The target is a putative zinc ribbon domain-containing protein: MEICSACSMPLDNEGFVSLRKDGYVFCIYCVNENKEIKSCEDIFEGGIQYFINEEHFTRDYAEKVVRKNMYILPYWQNNPAACLEGDMLTDEEFQNLFKTS

The starting antibody Fv, numbered sequentially along each chain, is: VH: DVQLQESGPSLVKPSQTLSLTCSVTGDSRTLIGWSWIRKFPGNRLEYMGYVSADGSSGYNPSLKSRISITRDTSKNQYYLDLNSVTTEDTATYYCANSSLRYWGQGTLVTVSA VL: DIVLTQSPATLSVTPGNSVSLSCRASQSVDGFLHWYQQKSHESPRLLIKFALRKLSGIPSRFSGSGSGTDFTLSINSVETEDFGMYFCQQSNDGIYTFGGGTKLEIK

Folding the sequences together gives this model.
Amino acid sequence: MEICSACSMPLDNEGFVSLRKDGYVFCIYCVNENKEIKSCEDIFEGGIQYFINEEHFTRDYAEKVVRKNMYILPYWQNNPAACLEGDMLTDEEFQNLFKTS
Amino acid sequence: DVQLQESGPSLVKPSQTLSLTCSVTGDSRTLIGWSWIRKFPGNRLEYMGYVSADGSSGYNPSLKSRISITRDTSKNQYYLDLNSVTTEDTATYYCANSSLRYWGQGTLVTVSA
Amino acid sequence: DIVLTQSPATLSVTPGNSVSLSCRASQSVDGFLHWYQQKSHESPRLLIKFALRKLSGIPSRFSGSGSGTDFTLSINSVETEDFGMYFCQQSNDGIYTFGGGTKLEIK
Repeated sequence: MEICSACSMPLDNEGFVSLRKDGYVFCIYCVNENKEIKSCEDIFEGGIQYFINEEHFTRDYAEKVVRKNMYILPYWQNNPAACLEGDMLTDEEFQNLFKTS
Repeated sequence: DVQLQESGPSLVKPSQTLSLTCSVTGDSRTLIGWSWIRKFPGNRLEYMGYVSADGSSGYNPSLKSRISITRDTSKNQYYLDLNSVTTEDTATYYCANSSLRYWGQGTLVTVSA
Repeated sequence: DIVLTQSPATLSVTPGNSVSLSCRASQSVDGFLHWYQQKSHESPRLLIKFALRKLSGIPSRFSGSGSGTDFTLSINSVETEDFGMYFCQQSNDGIYTFGGGTKLEIK
């Protein structure tokens, strides 16, 4: 299944794809009205709000989860950004988070 | 290919505790939080509460003094306890994941003397 | 609590016609508004996530619109299988709430 290159959102409907560029695909939440990729900080904040609202995380925990989730995506590996320099889950913590379900 | 199944009594007497179990099978590796919802006669849905992967739980204020939602991740089971039930707690009870994407089939619980 | 008000409570339609179902929130829920269908003897089925995101396998005749406080579920050319209850649900607050539902029935 295809996922957003900047935030990992599942793209199981083409209507959620906003931009395809340079081998990456971006969802409607990661692209501004000018068809440009949003800043790392904006995408980071959007991801935090997702986990607070949809998974009931505290903000502190959501920040660590989202930073890790974005950090491992190929887009951010190829486009390093300062907003991802901070506390994040370890590889083990990230694996355990999804494997305990 | 994930399946949720509610189990427990279908009839409970007033003042007793209603206890239900949600069993999760199939590929649930990306599902990290769990919720209980009930549907009253007359098609009204009520979100009851959740247990989160970070270990926290949260409850609908209307139920807060009577409700407990817990989990046993080793059994992949999630539990609802609702204390001091009345006939107004008669409903179909559903378990679901936190984002309410996957739902169990529901179990009707009748509270009657 | 965020109150979701759905209207109309009942919507009678002849198959082939199009309908719009309304959900209004008592305060902004941004895009954290979701739509469900529930047919008799079935569990709720998620149709639209985040106001606009149609889930895989949901027919193209379904679409969602709106943001903030006013949201619409549209069904173009209603089919007989579409009759049932429709609920909106918000996740902008830690304790989710549902609308009272709209019953879509044959005219």

All structures and binding effects here are computed predictions, untested by experiment.

## Mutant 1

What happens with heavy-chain L31N and A53M plus light-chain R53Y? The mutant scores about level with the starting design, which remains the incumbent. Light-chain Y53 trades a salt bridge to target D12 for a hydrogen bond and packs against target M9 as well as F16. Heavy-chain position 53 shifts from target F57 to L97, while heavy-chain position 31 has no stable contact either way.

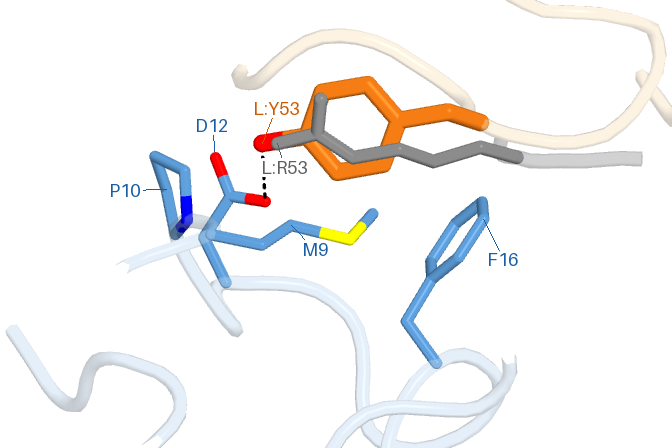
Light-chain R53Y, with the old side chain gray, the new one orange, and target M9, D12 and F16 blue. Each close-up shows one of several predicted models, with close polar atoms joined by dashes; the description keeps to bonds found in a majority of the models.

## Mutant 2

How does light-chain R53I fare alone? It brings a predicted gain and becomes the incumbent. Isoleucine gives up the salt bridge to target D12, keeps F16 and adds I28. This nonpolar patch seems to reward a compact hydrocarbon side chain more than a charged one.

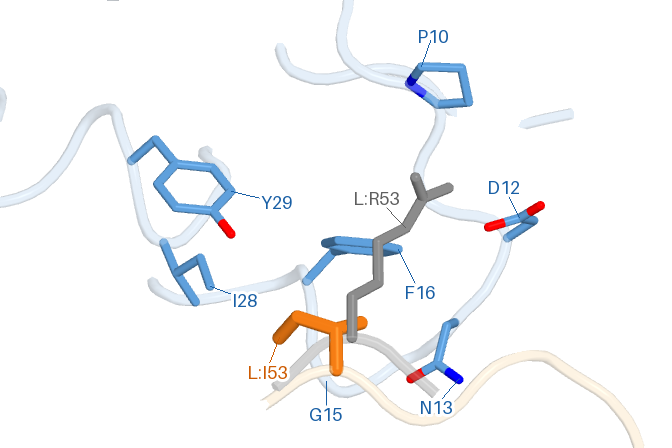
Light-chain R53I beside target D12, F16 and I28.

## Mutant 3

Does heavy-chain T30N matter? Its predicted effect is neutral, and the incumbent stays. Threonine and asparagine both only graze target F98.

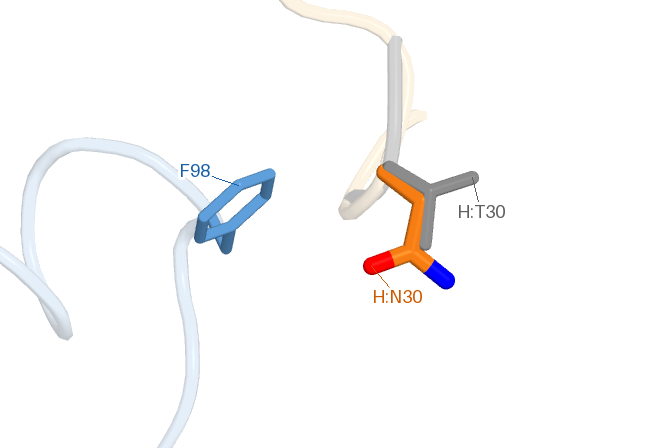
Heavy-chain T30N beside target F98.

## Mutant 4

What comes of heavy-chain T30H and D54G with light-chain S91T? The result is a large predicted loss. Glycine gives up the aspartate's packing against target F57 and Y61 and its hydrogen bond to the T58 backbone. Heavy-chain H30 finds no lasting partner, while light-chain T91 keeps the hydrogen bond to target E54 and adds packing. The missing aspartate is a plausible cause, though it is not isolated.

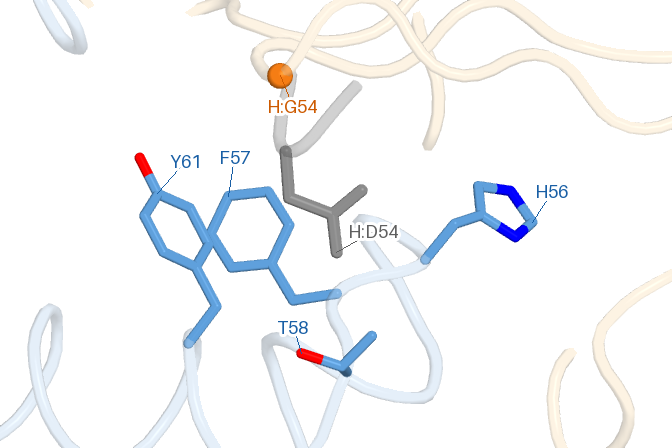
Heavy-chain D54G with target F57, T58 and Y61.

## Mutant 5

What if heavy-chain S98G accompanies light-chain F32M? The pair scores far below the incumbent. Glycine loses the serine's hydrogen bonds to target E55 and the E54 backbone. Where phenylalanine rests against target Q49, N53 and E54, methionine only brushes the last two. Either the polar or the aromatic loss could be responsible.

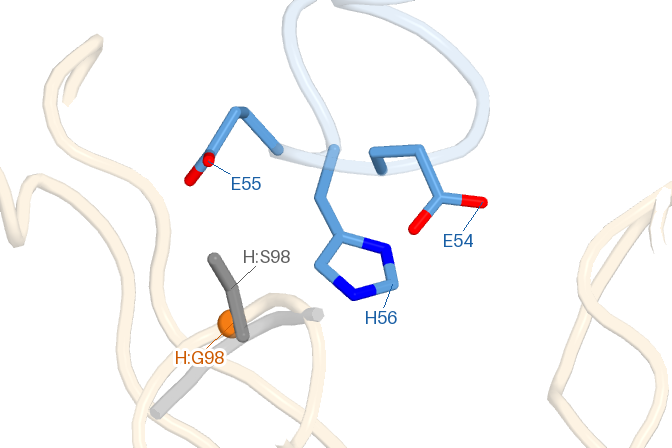
Heavy-chain S98G with target E54, E55 and H56.

## Mutant 6

How do heavy-chain Y50K, S56T and S99G perform together? Their predicted effect is strongly negative. In the incumbent, the tyrosine lies against target H56, and the two serines make only glancing contacts. The mutant cannot be placed reliably on the target, so blaming the lost ring remains a guess.

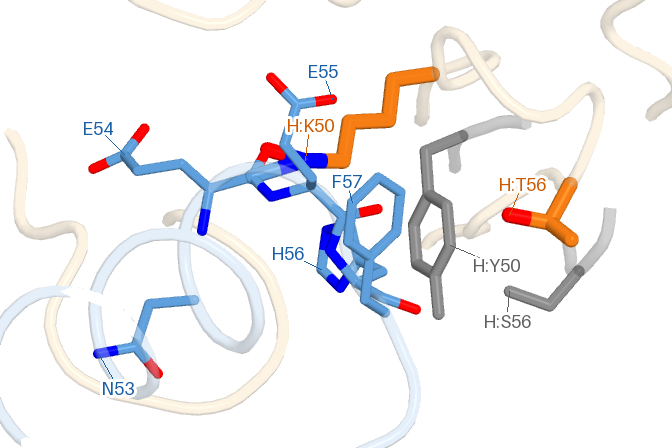
Heavy-chain Y50K and S56T near target E55, H56 and F57.

## Mutant 7

What follows from light-chain F50L, I53F and N92S? This mutant scores below the incumbent. Leucine meets target Y29 but loses the old ring's contacts with target Y50 and E54. Light-chain F53 adds target Y29 to F16 and I28, and light-chain position 92 still skims target N53. The added packing may not repay the lost aromatic contact.

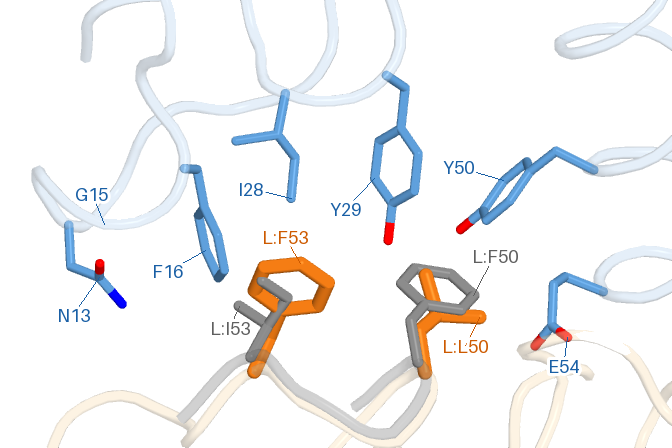
Light-chain I53F and F50L among target F16, I28, Y29, Y50 and E54.

## Mutant 8

What does heavy-chain S99T do? The prediction hardly moves, so serine stays. Threonine, larger by a methyl group, turns a faint contact with target E54 into packing without evident benefit.

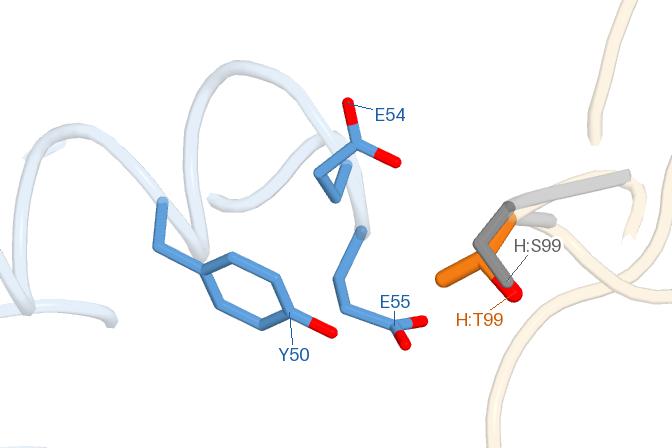
Heavy-chain S99T near target Y50, E54 and E55.

## Mutant 9

Where do heavy-chain T30G and S98P plus light-chain K49R lead? They produce a large predicted loss, with no dependable binding geometry. Proline lacks the hydroxyl that serine offers target E54 and E55, and it constrains the loop. Arginine could also disturb the lysine's salt bridge to target E54, while the replaced threonine only grazes target F98. These possibilities cannot be separated.

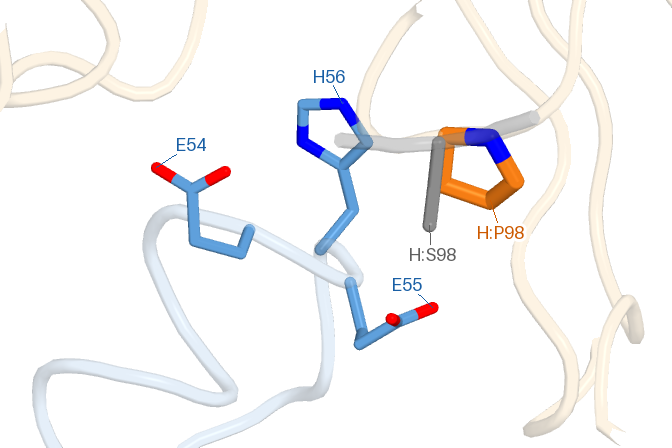
Heavy-chain S98P with target E54, E55 and H56.

## Mutant 10

How does heavy-chain G33R compare? It scores far below the incumbent, and its placement on the target is uncertain. The original glycine just reaches target E55. Although arginine could in principle pair with that acid, there is probably no room for so long a side chain.

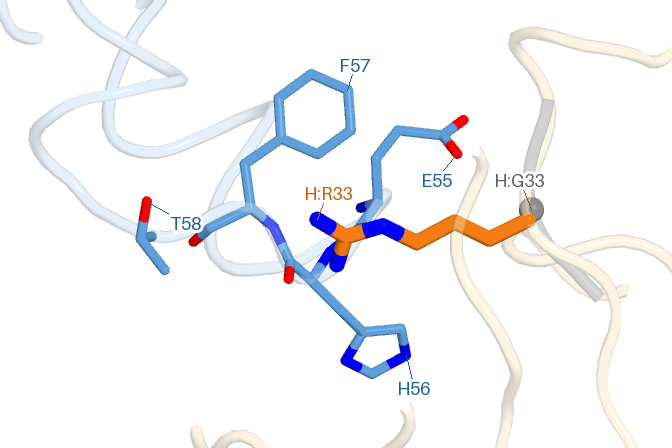
Heavy-chain G33R, laid onto the earlier design's pose, with target E55, H56, F57 and T58.

## Mutant 11

What is the effect of light-chain F32W and I53L? The predicted effect is positive, and both mutations enter the incumbent. Tryptophan keeps target Q49, N53 and E54 and also covers Y50. Leucine retains target F16 and exchanges I28 for Y29, while the light-chain S91 backbone gains a hydrogen bond to target N53. The broader ring plausibly fits this helix better, but either mutation may contribute.

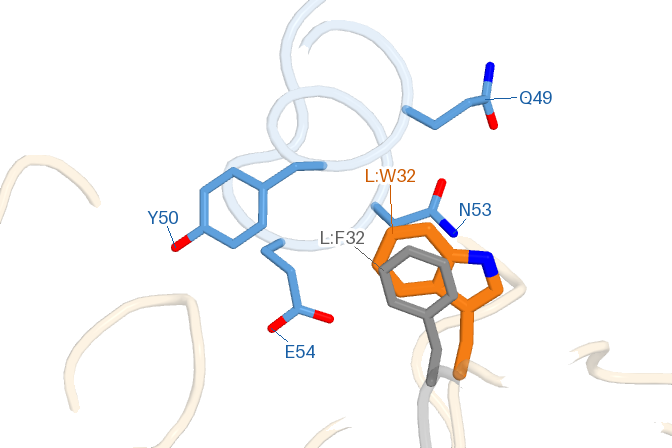
Light-chain F32W with target Q49, Y50, N53 and E54.

## Mutant 12

What about heavy-chain S98L alone? A large predicted loss follows. Leucine still packs against target E55 but loses the hydrogen bonds to that residue and the E54 backbone. The site apparently needs a small hydrogen-bond donor, which also fits the glycine and proline mutants.

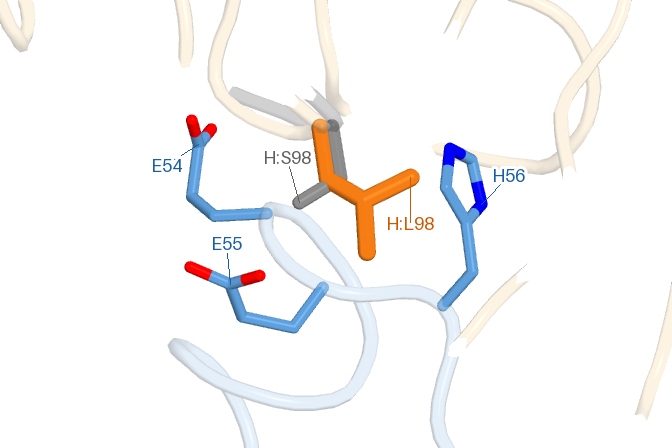
Heavy-chain S98L with target E54, E55 and H56.

## Mutant 13

How does heavy-chain T30N behave in the present incumbent? It again scores about level and is not kept. Both residues scarcely reach target F98, and a few contacts shift elsewhere with no clear net effect.

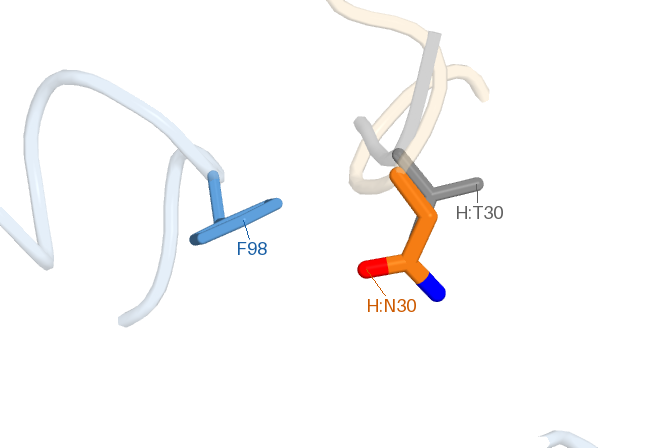
Heavy-chain T30N near target F98.

## Mutant 14

What results from heavy-chain D54E and S99T with light-chain K54R? The mutant scores above the incumbent and replaces it. The longer glutamate keeps target Y61 and the hydrogen bond to the T58 backbone, and trades F57 for packing and further hydrogen bonding with T58. Light-chain R54 turns a faint contact with target N13 into a hydrogen bond through its own backbone.

Heavy-chain T99 only brushes target E54, where serine packs. Since S99T alone is neutral in an earlier incumbent, the other two mutations are likelier contributors.

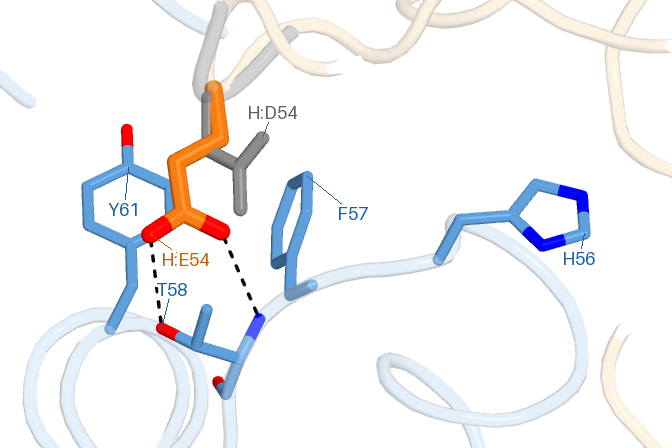
Heavy-chain D54E with target F57, T58 and Y61.

## Mutant 15

Does heavy-chain R101K shift the balance? Neither gain nor loss is predicted, and arginine stays. It has no persistent target contact, and lysine merely skims target D12.

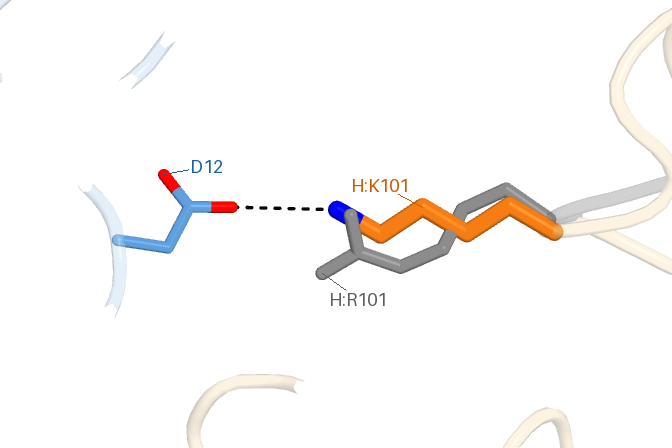
Heavy-chain R101K near target D12.

## Mutant 16

How do heavy-chain Y50T and light-chain F50Y fare? Together they score far below the incumbent. Threonine still meets target H56, and the new tyrosine keeps target Y29, Y50 and E54, so the contacts do not readily explain the drop. Losing a ring on one side or burying a hydroxyl on the other might be costly.

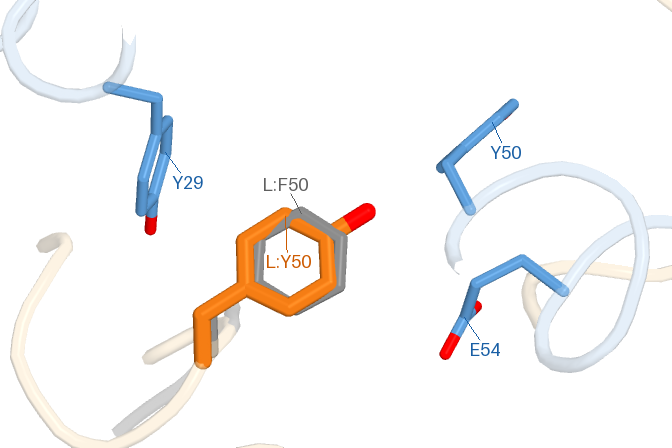
Light-chain F50Y with target Y29, Y50 and E54.

## Mutant 17

What happens when heavy-chain S52D and T99Y join light-chain F50Q? The predicted effect is sharply negative. Glutamine keeps target Y29 and hydrogen-bonds to it, but loses the ring's packing against target Y50 and E54. Heavy-chain Y99 gains packing with target E54, while heavy-chain D52 remains loosely beside target E55 and H56. Elsewhere, heavy-chain E54 loses its hold on target T58. Those losses and repulsion from target E55 could all play a part.

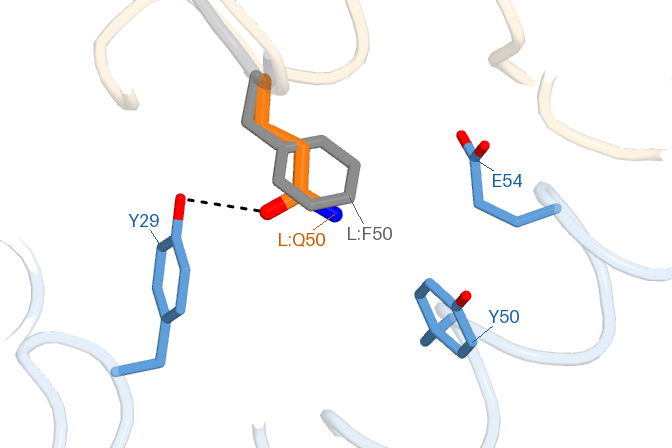
Light-chain F50Q with target Y29, Y50 and E54.

## Mutant 18

What do heavy-chain T30F and T99S bring? The pair scores about even with the incumbent and is not adopted. Phenylalanine replaces a slight contact with packing against target F98 and T100, plus a backbone hydrogen bond to F98. Serine, like threonine, only grazes target E54. Extra contacts evidently need not yield a predicted gain.

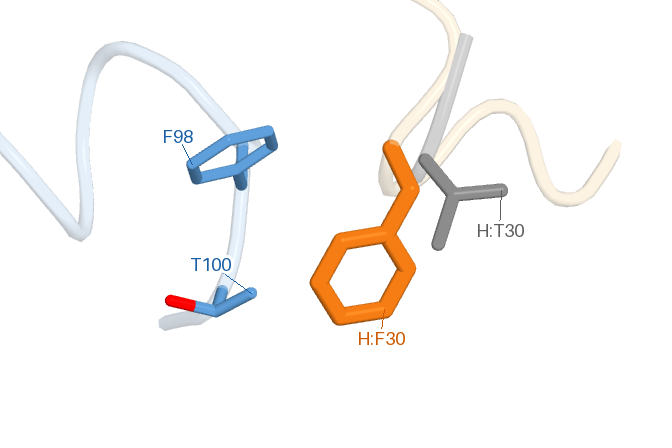
Heavy-chain T30F with target F98 and T100.

## The resulting design

Mutant 14 is the overall best and scores far above the start, with a confidently modeled interface. It carries heavy-chain D54E and S99T and light-chain F32W, R53L and K54R.

Its sequence is: VH: DVQLQESGPSLVKPSQTLSLTCSVTGDSRTLIGWSWIRKFPGNRLEYMGYVSAEGSSGYNPSLKSRISITRDTSKNQYYLDLNSVTTEDTATYYCANSTLRYWGQGTLVTVSA VL: DIVLTQSPATLSVTPGNSVSLSCRASQSVDGWLHWYQQKSHESPRLLIKFALLRLSGIPSRFSGSGSGTDFTLSINSVETEDFGMYFCQQSNDGIYTFGGGTKLEIK

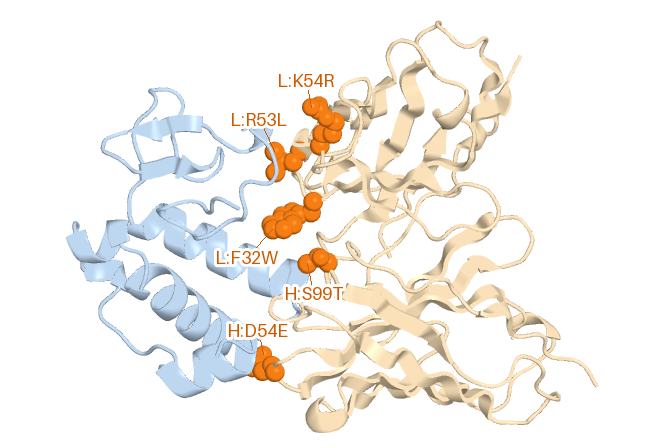
The whole complex, with the target pale blue, the binder pale orange and side chains that differ from the start as orange spheres.

## What the predictions favor

The modeled interface centers on target N53 through F57. Heavy-chain S98 hydrogen-bonds to target E54 and E55, while light-chain K49 and S91 give target E54 a salt bridge and a hydrogen bond. Heavy-chain Y50 and light-chain Y96 set rings against target H56, and heavy-chain I32 and A53 provide nonpolar contact with target F57.

Around this core, the predictions favor aromatic residues at light-chain positions 32 and 50, tryptophan and phenylalanine in the best design, and an aliphatic residue at light-chain position 53 for the patch around target F16. Heavy-chain E54, reaching target T58, and light-chain R54, beside target N13, are favored in combination. Heavy-chain positions 30 and 101 tolerate some changes without reward, as does position 99 between serine and threonine.

The clearest things to avoid are a bulky residue such as arginine in place of heavy-chain G33 and loss of the small hydroxyl side chain at heavy-chain S98. Every mutant that replaces heavy-chain Y50 or light-chain F50, or removes the acid at heavy-chain position 54, also shows a predicted loss, though always alongside other mutations.